# Fitting a nanobody to a DUF2442 domain, swap by swap

How do you grip a stretch of protein surface that is part oily and part polar? This site on a DUF2442 domain-containing protein from Pseudomonadota mixes hydrophobic strand residues with backbone groups and charged side chains. Covering the oily parts tends to pay, but burying a polar group without a partner has a cost.

The target: MPSQTATQENSAAGVIPAAPWRIQAVTVLPDFKLAVSFRDGTAGIVDCSRILSSDNPGIYTPLASQDFFNQVSVELGVLTWPNGADLDPGWLHEELSREKQWSVPF

The starting nanobody: DVQLVESGGGLVQAGGSLRLSCAASGFTFSEASMYWGRQAPGKGREWVSGIIVTVNVTAYASSVKGRFTISRDNAKNTLYLQMNNLKPEDTALYYCARLKGPNGVSDEDFYWGQGTQVTVSS

Co-folded model of the target and the binder:
Amino acid sequence: MPSQTATQENSAAGVIPAAPWRIQAVTVLPDFKLAVSFRDGTAGIVDCSRILSSDNPGIYTPLASQDFFNQVSVELGVLTWPNGADLDPGWLHEELSREKQWSVPF
Amino acid sequence: DVQLVESGGGLVQAGGSLRLSCAASGFTFSEASMYWGRQAPGKGREWVSGIIVTVNVTAYASSVKGRFTISRDNAKNTLYLQMNNLKPEDTALYYCARLKGPNGVSDEDFYWGQGTQVTVSS
Repeated sequence: MPSQTATQENSAAGVIPAAPWRIQAVTVLPDFKLAVSFRDGTAGIVDCSRILSSDNPGIYTPLASQDFFNQVSVELGVLTWPNGADLDPGWLHEELSREKQWSVPF
Repeated sequence: DVQLVESGGGLVQAGGSLRLSCAASGFTFSEASMYWGRQAPGKGREWVSGIIVTVNVTAYASSVKGRFTISRDNAKNTLYLQMNNLKPEDTALYYCARLKGPNGVSDEDFYWGQGTQVTVSS
């Protein structure tokens, strides 16, 4: 059942966090995939495997190395790699709200 | 001691269904991320599906999404894989696995069972 806590009048504190698309946690999975949860409880799988066949991925080029890919972290709610590459959490949130597994088009 | 014992494999016609089971012991089952992997003849081991407790999601390899369903019964310490619409390319030794640490990328990141054979005839 969806929550109805803020149905008619009050802005209830803590109903939806500011910037609900901020990433809360990440787990690296096989095949260049990431399991991701967001502050609003949305969760899903980000499939980064297209990096392996991308022609010109720019700053994302090192992600094709498993050792480098594994170094992803959540920096202030953003998936970030050591070279400064990141994935826009708002975009990830939008795509994962529609499908629980989504492939990044590198 | 971590123990994972798979069962439910067998010979099935293409288009058929099987349900694999994995009996687990030696750890707190409900708190563990659990996976299925498989190895076809002449190929390396590939992951099939997982329940990732740290982010509370289930995940599937693209080749099985929509056909396979992973589930668990914490009261019975049992992991399941329901496999529908089976294809000859699903023929493999199927392994239950438990994640050891924070990420699961290589075989050494997991405790593995002995496997159960699934053979899909055309």

All structures and binding outcomes here are computed, and none has been measured. Numbering runs sequentially along each chain, and residues are the nanobody's unless marked as the target's. A script chooses the swaps, applying each set to the parent, the best design so far.

## Trial 1: Gly104Asn/Val105Phe

Q: Would you expect Gly104Asn/Val105Phe to destabilise the complex?

A: Yes, the complex is predicted to be less stable. In the parent's CDR3, Gly104 makes a backbone-to-backbone hydrogen bond with target Val28, while Val105 rests against target Val28, Gln66 and Asn70. The variant has no reliable docked position. Either larger side chain could crowd this close approach.

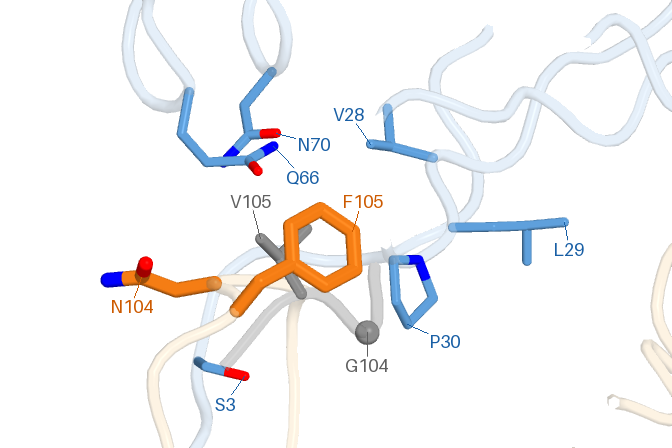
Gly104Asn/Val105Phe near target Val28, Gln66 and Asn70, with old side chains gray, new ones orange and target residues blue. Only one of the repeated predictions is pictured each time, with dashes for its possible hydrogen bonds; the text follows the consensus of the predictions, so the two can differ.

## Trial 2: Val57Thr/Gly104Ile

Q: Is Val57Thr/Gly104Ile likely to strengthen binding?

A: No, predicted binding weakens. Val57 in CDR2 contacts target Ala43, and threonine makes that position more polar, while isoleucine adds bulk at 104. The variant cannot be placed confidently, and either swap could be responsible.

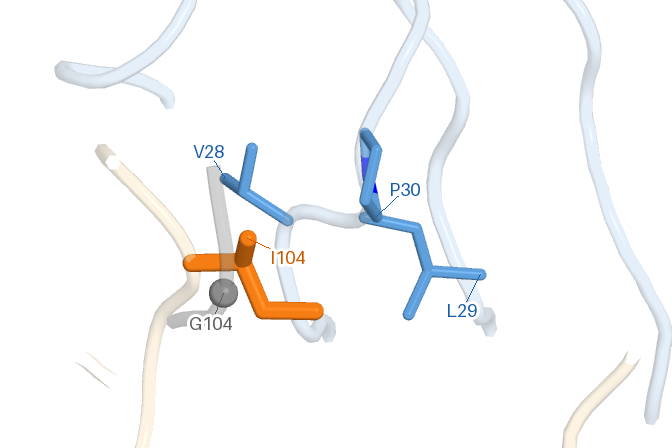
Gly104Ile beside target Val28, Leu29 and Pro30.

## Trial 3: Tyr35Phe/Thr54Ser

Q: Is Tyr35Phe/Thr54Ser bad news for binding?

A: No, good news: predicted binding rises, and this becomes the parent. Position 35 in CDR1 loses a hydroxyl but still leans on target Leu29. Position 54 in CDR2 loses a methyl but keeps its hydrogen bond to target Thr27. These unchanged contacts do not explain the gain.

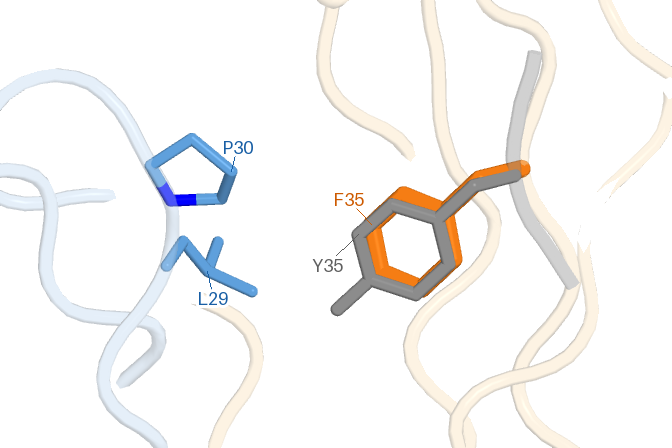
Tyr35Phe beside target Leu29 and Pro30.

## Trial 4: Phe35Tyr/Val57Ala/Leu99Pro

Q: With Phe35Tyr/Val57Ala/Leu99Pro, does the nanobody hold on any differently?

A: Not really; the predicted hold is similar, so the parent stays. The nanobody does adopt a different pose. Val57 spans target Ala43, Gly44 and Ile45, whereas alanine only grazes the last of these. Tyr35 meets target Thr27 as well as Leu29, perhaps compensating. Position 99 in CDR3 makes no lasting contact either way.

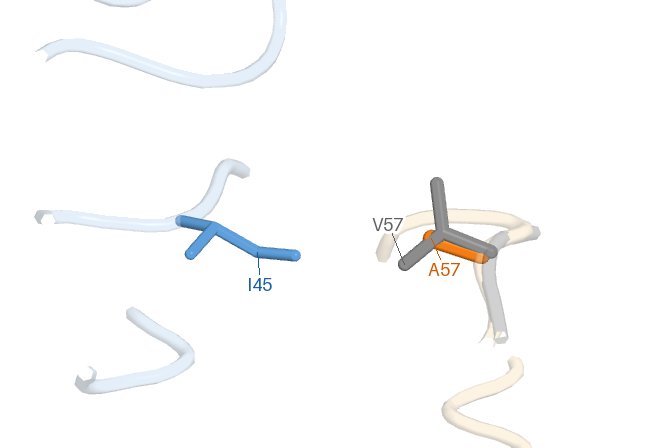
Val57Ala near target Ile45, with the parent laid onto the new pose.

## Trial 5: Phe35Tyr/Val57Ala

Q: How does Phe35Tyr/Val57Ala stack up against the parent?

A: Roughly level in predicted binding, and it is not kept. In a shifted pose, Tyr35 only brushes target Thr27 and Leu29, and Ala57 skims target Ile45. Ser54 loses its hydrogen bond, and Val55 in CDR2 trades target Val36 and Ser37 for Ala43. Comparison with trial 4 suggests that Pro99 matters little here.

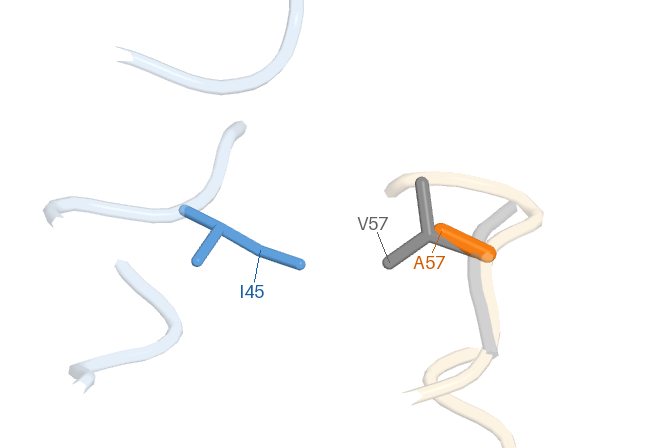
Val57Ala and target Ile45, with the parent superimposed on the new pose.

## Trial 6: Val55Leu/Pro102Gln/Gly104Leu

Q: Would you expect Val55Leu/Pro102Gln/Gly104Leu to destabilise the complex?

A: Yes, computed stability falls. The parent's Val55 lies against target Ala35, Val36 and Ser37, and Pro102 in CDR3 lightly touches target Thr27 and Val28. No dependable pose emerges for the variant. Losing Gly104 is again a suspect, although the other swaps cloud the picture.

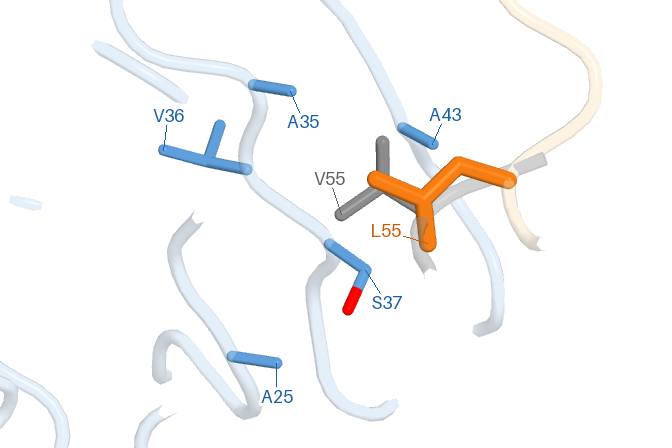
Val55Leu near target Ala35, Val36 and Ser37.

## Trial 7: Val57Ala

Q: Is Val57Ala alone likely to strengthen binding?

A: No, it is predicted to be neutral, and the parent stands. Alanine keeps only a glancing contact with target Ile45, and Ser54 loses its hydrogen bond. Val55 leaves target Ser37 and takes over target Ala43 and Gly44, which may offset the lost packing.

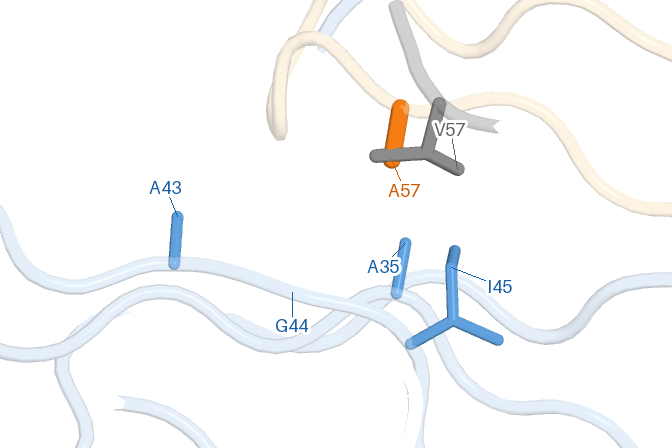
Val57Ala beside target Ala43, Gly44 and Ile45.

## Trial 8: Phe35Val/Ala59Trp/Asn103Tyr

Q: Does Phe35Val/Ala59Trp/Asn103Tyr spell trouble for binding?

A: No, the prediction is about even, and the parent is retained. The pose shifts, and Val35 loses hold of target Leu29. Position 59 in CDR2 moves from target Ile45 to Leu29 and Pro30, so tryptophan may stand in for the missing ring. In CDR3, Asn103's hydrogen bond to the target Val28 backbone gives way to tyrosine packing against target Val26 and Val74.

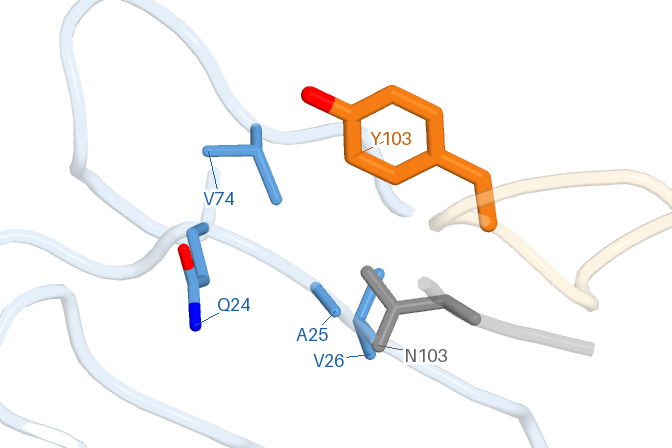
Asn103Tyr near target Val26 and Val74, with the parent laid onto the new pose.

## Trial 9: Gly104Arg

Q: If we swap in Gly104Arg, does the grip change?

A: Yes, the predicted grip is far weaker, with no convincing pose. This time the glycine swap stands alone. Glycine has no side chain and allows unusual backbone angles, and either property could help the loop lie against target Val28.

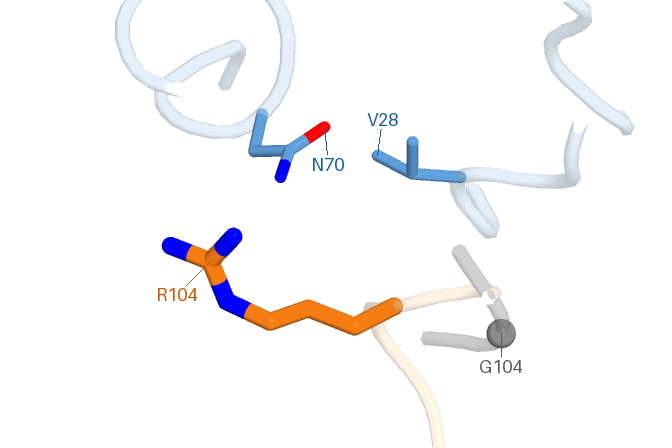
Gly104Arg near target Val28 and Asn70, with the variant laid onto the parent's pose.

## Trial 10: Ser54Tyr/Ala59Val/Val105Pro

Q: Where does Ser54Tyr/Ala59Val/Val105Pro stand against the parent?

A: Behind it in predicted binding. The parent's Ser54 hydrogen-bonds to target Thr27, Ala59 meets target Ile45, and Val105 covers target Val28 and Asn70. Extra bulk in CDR2 or a proline-stiffened CDR3 might spoil the fit, but the variant's placement is too uncertain to tell.

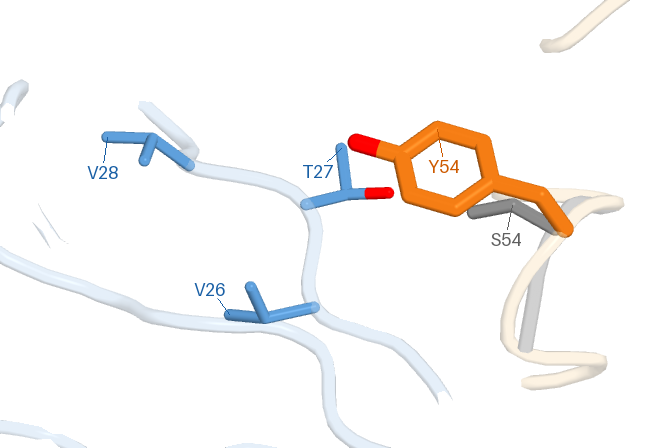
Ser54Tyr near target Val26, Thr27 and Val28, with the variant laid onto the parent's pose.

## Trial 11: Ile52Phe

Q: Would you expect Ile52Phe to destabilise the complex?

A: No, modelled stability is about the same, and the parent stays. As the pose shifts, this CDR2 position moves from target Leu29 to Ala35. Framework Trp47 replaces Phe35 on target Leu29, Ser54 loses its hydrogen bond, and Pro102 gains a backbone one with target Val26. Gains and losses seem to cancel.

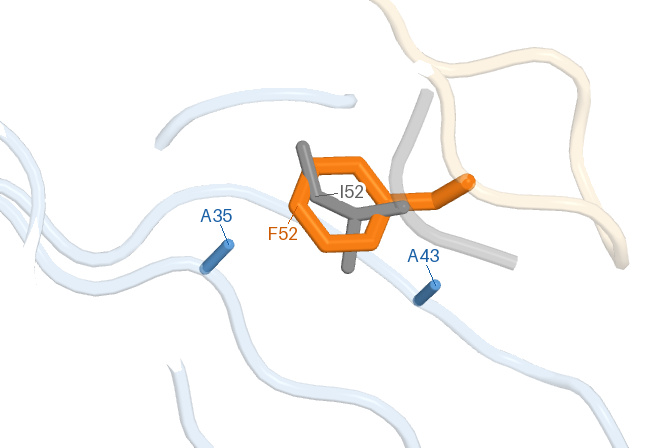
Ile52Phe near target Ala35 and Ala43, with the parent laid onto the new pose.

## Trial 12: Phe35Tyr/Val57Leu/Leu99Pro

Q: Is Phe35Tyr/Val57Leu/Leu99Pro likely to strengthen binding?

A: Yes, the predicted gain is large, and all three swaps carry forward. Leu57 covers target Ala43, Gly44 and Ile45 and also reaches target Lys100. Tyr35 moves to target Pro30, Trp47 adds target Asp31, and framework Lys65 forms a salt bridge with target Glu99. Ser54's hydrogen bond disappears, and Pro99 has no stable contact.

This variant differs from trial 4 only in having leucine instead of alanine at 57. In this background, then, leucine makes the difference, probably because it spans from the target's strand to a neighbouring loop.

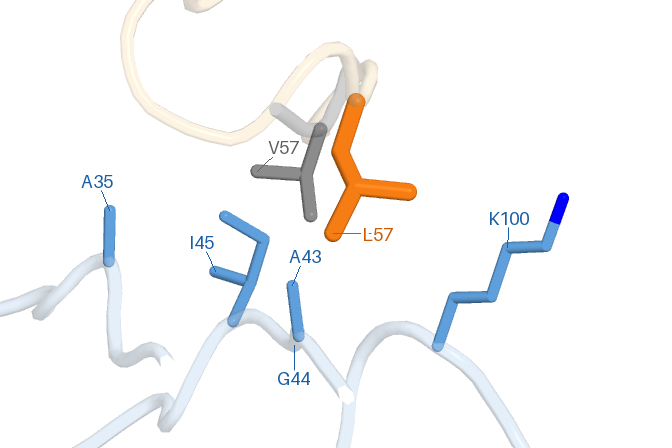
Val57Leu among target Ala43, Gly44, Ile45 and Lys100.

## Trial 13: Val105Asn

Q: Is Val105Asn bad news for binding?

A: Yes, predicted binding suffers. Asparagine keeps valine's contacts with target Pro30 and Gln66 and even adds a hydrogen bond to target Asn70. That bond may not repay the cost of stripping water from the amide and giving up a hydrophobic side chain.

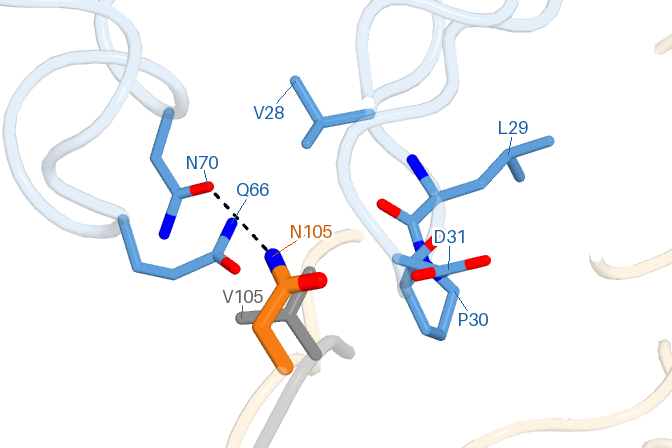
Val105Asn beside target Pro30, Gln66 and Asn70.

## Trial 14: Ala59Tyr/Gly104Phe

Q: With Ala59Tyr/Gly104Phe, does the nanobody hold on any differently?

A: Yes, it is predicted to lose much of its hold. In the parent, Ala59 sits on target Ile45, and Gly104 skims target Val28, Leu29 and Pro30. With rings at both positions, no trustworthy pose appears. Position 104 is the likelier culprit, since trial 8 accommodates tryptophan at 59.

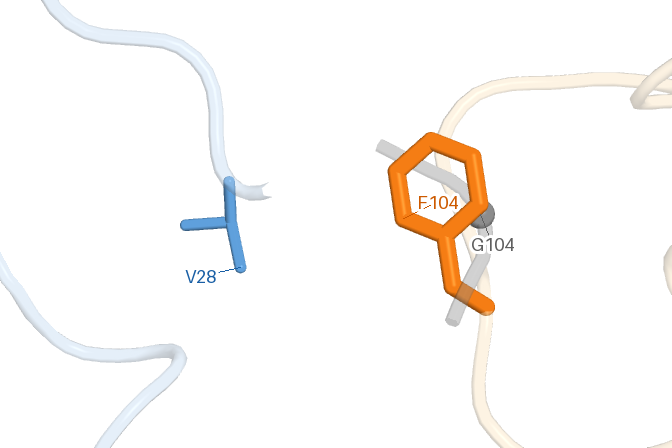
Gly104Phe near target Val28, with the variant laid onto the parent's pose.

## Trial 15: Phe110Ile

Q: How does Phe110Ile stack up against the parent?

A: Ahead in predicted binding, so it becomes the parent. Phe110 in CDR3 only grazes target Pro30, and isoleucine makes no consistent contact. The benefit may be an indirect settling of the loop: Val105 gains target Val28 and Leu29, although Asn103 loses its hydrogen bond to the target Val28 backbone.

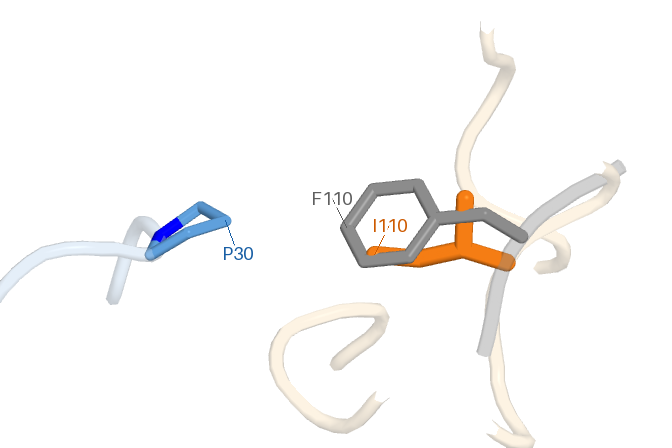
Phe110Ile near target Pro30.

## Trial 16: Leu57Val/Val105Thr/Glu108Asp

Q: Would you expect Leu57Val/Val105Thr/Glu108Asp to destabilise the complex?

A: Yes, predicted stability drops sharply. Val57 keeps target Ile45 and Lys100 but loses target Ala43 and Gly44. Thr105 hydrogen-bonds to target Asn70, yet brings a hydroxyl to the oily patch of target Val28, Leu29 and Pro30. Position 108 in CDR3 has no persistent contact before or after, and Asn103 regains its hydrogen bond. Poorer hydrophobic packing is a plausible cause, though no swap is isolated.

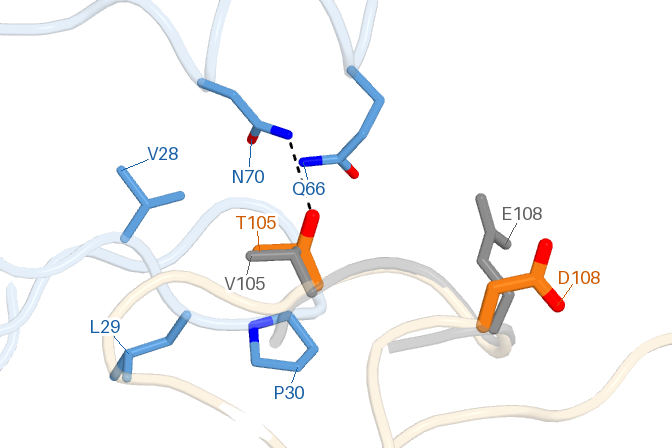
Val105Thr/Glu108Asp with target Val28, Leu29, Pro30 and Asn70.

## The resulting nanobody

The best design comes from trial 15. It carries Thr54Ser/Val57Leu/Leu99Pro/Phe110Ile, with position 35 back at tyrosine, and is predicted to bind far better than the start, through a confidently modelled interface.

Its sequence: DVQLVESGGGLVQAGGSLRLSCAASGFTFSEASMYWGRQAPGKGREWVSGIIVSVNLTAYASSVKGRFTISRDNAKNTLYLQMNNLKPEDTALYYCARPKGPNGVSDEDIYWGQGTQVTVSS

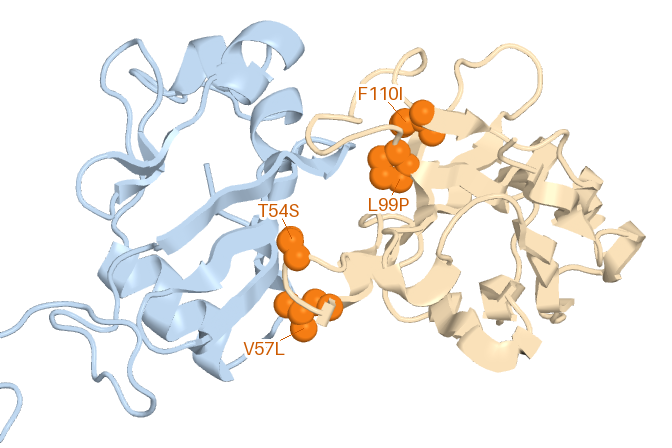
The whole complex, with the target pale blue, the nanobody pale orange and side chains that differ from the start as orange spheres.

## What this target wants

The predictions favor hydrophobic cover on two patches. Around target Val28, Leu29 and Pro30, that comes from the rings of Tyr35 and Trp47 and the aliphatic Ile52 and Val105. Around target Ala43, Gly44 and Ile45, it comes from Val55, Ala59 and especially Leu57, whose reach appears to serve better than valine's or alanine's. At the rim, positively charged Lys65 pairs with target Glu99, and Tyr60 makes a backbone hydrogen bond to target Gln101. Just off the interface, isoleucine is favored over phenylalanine at 110.

The predictions also favor keeping glycine at 104, since every variant replacing it fares worse. They argue against polar side chains at 105, and against trading hydrophobic packing for an extra hydrogen bond.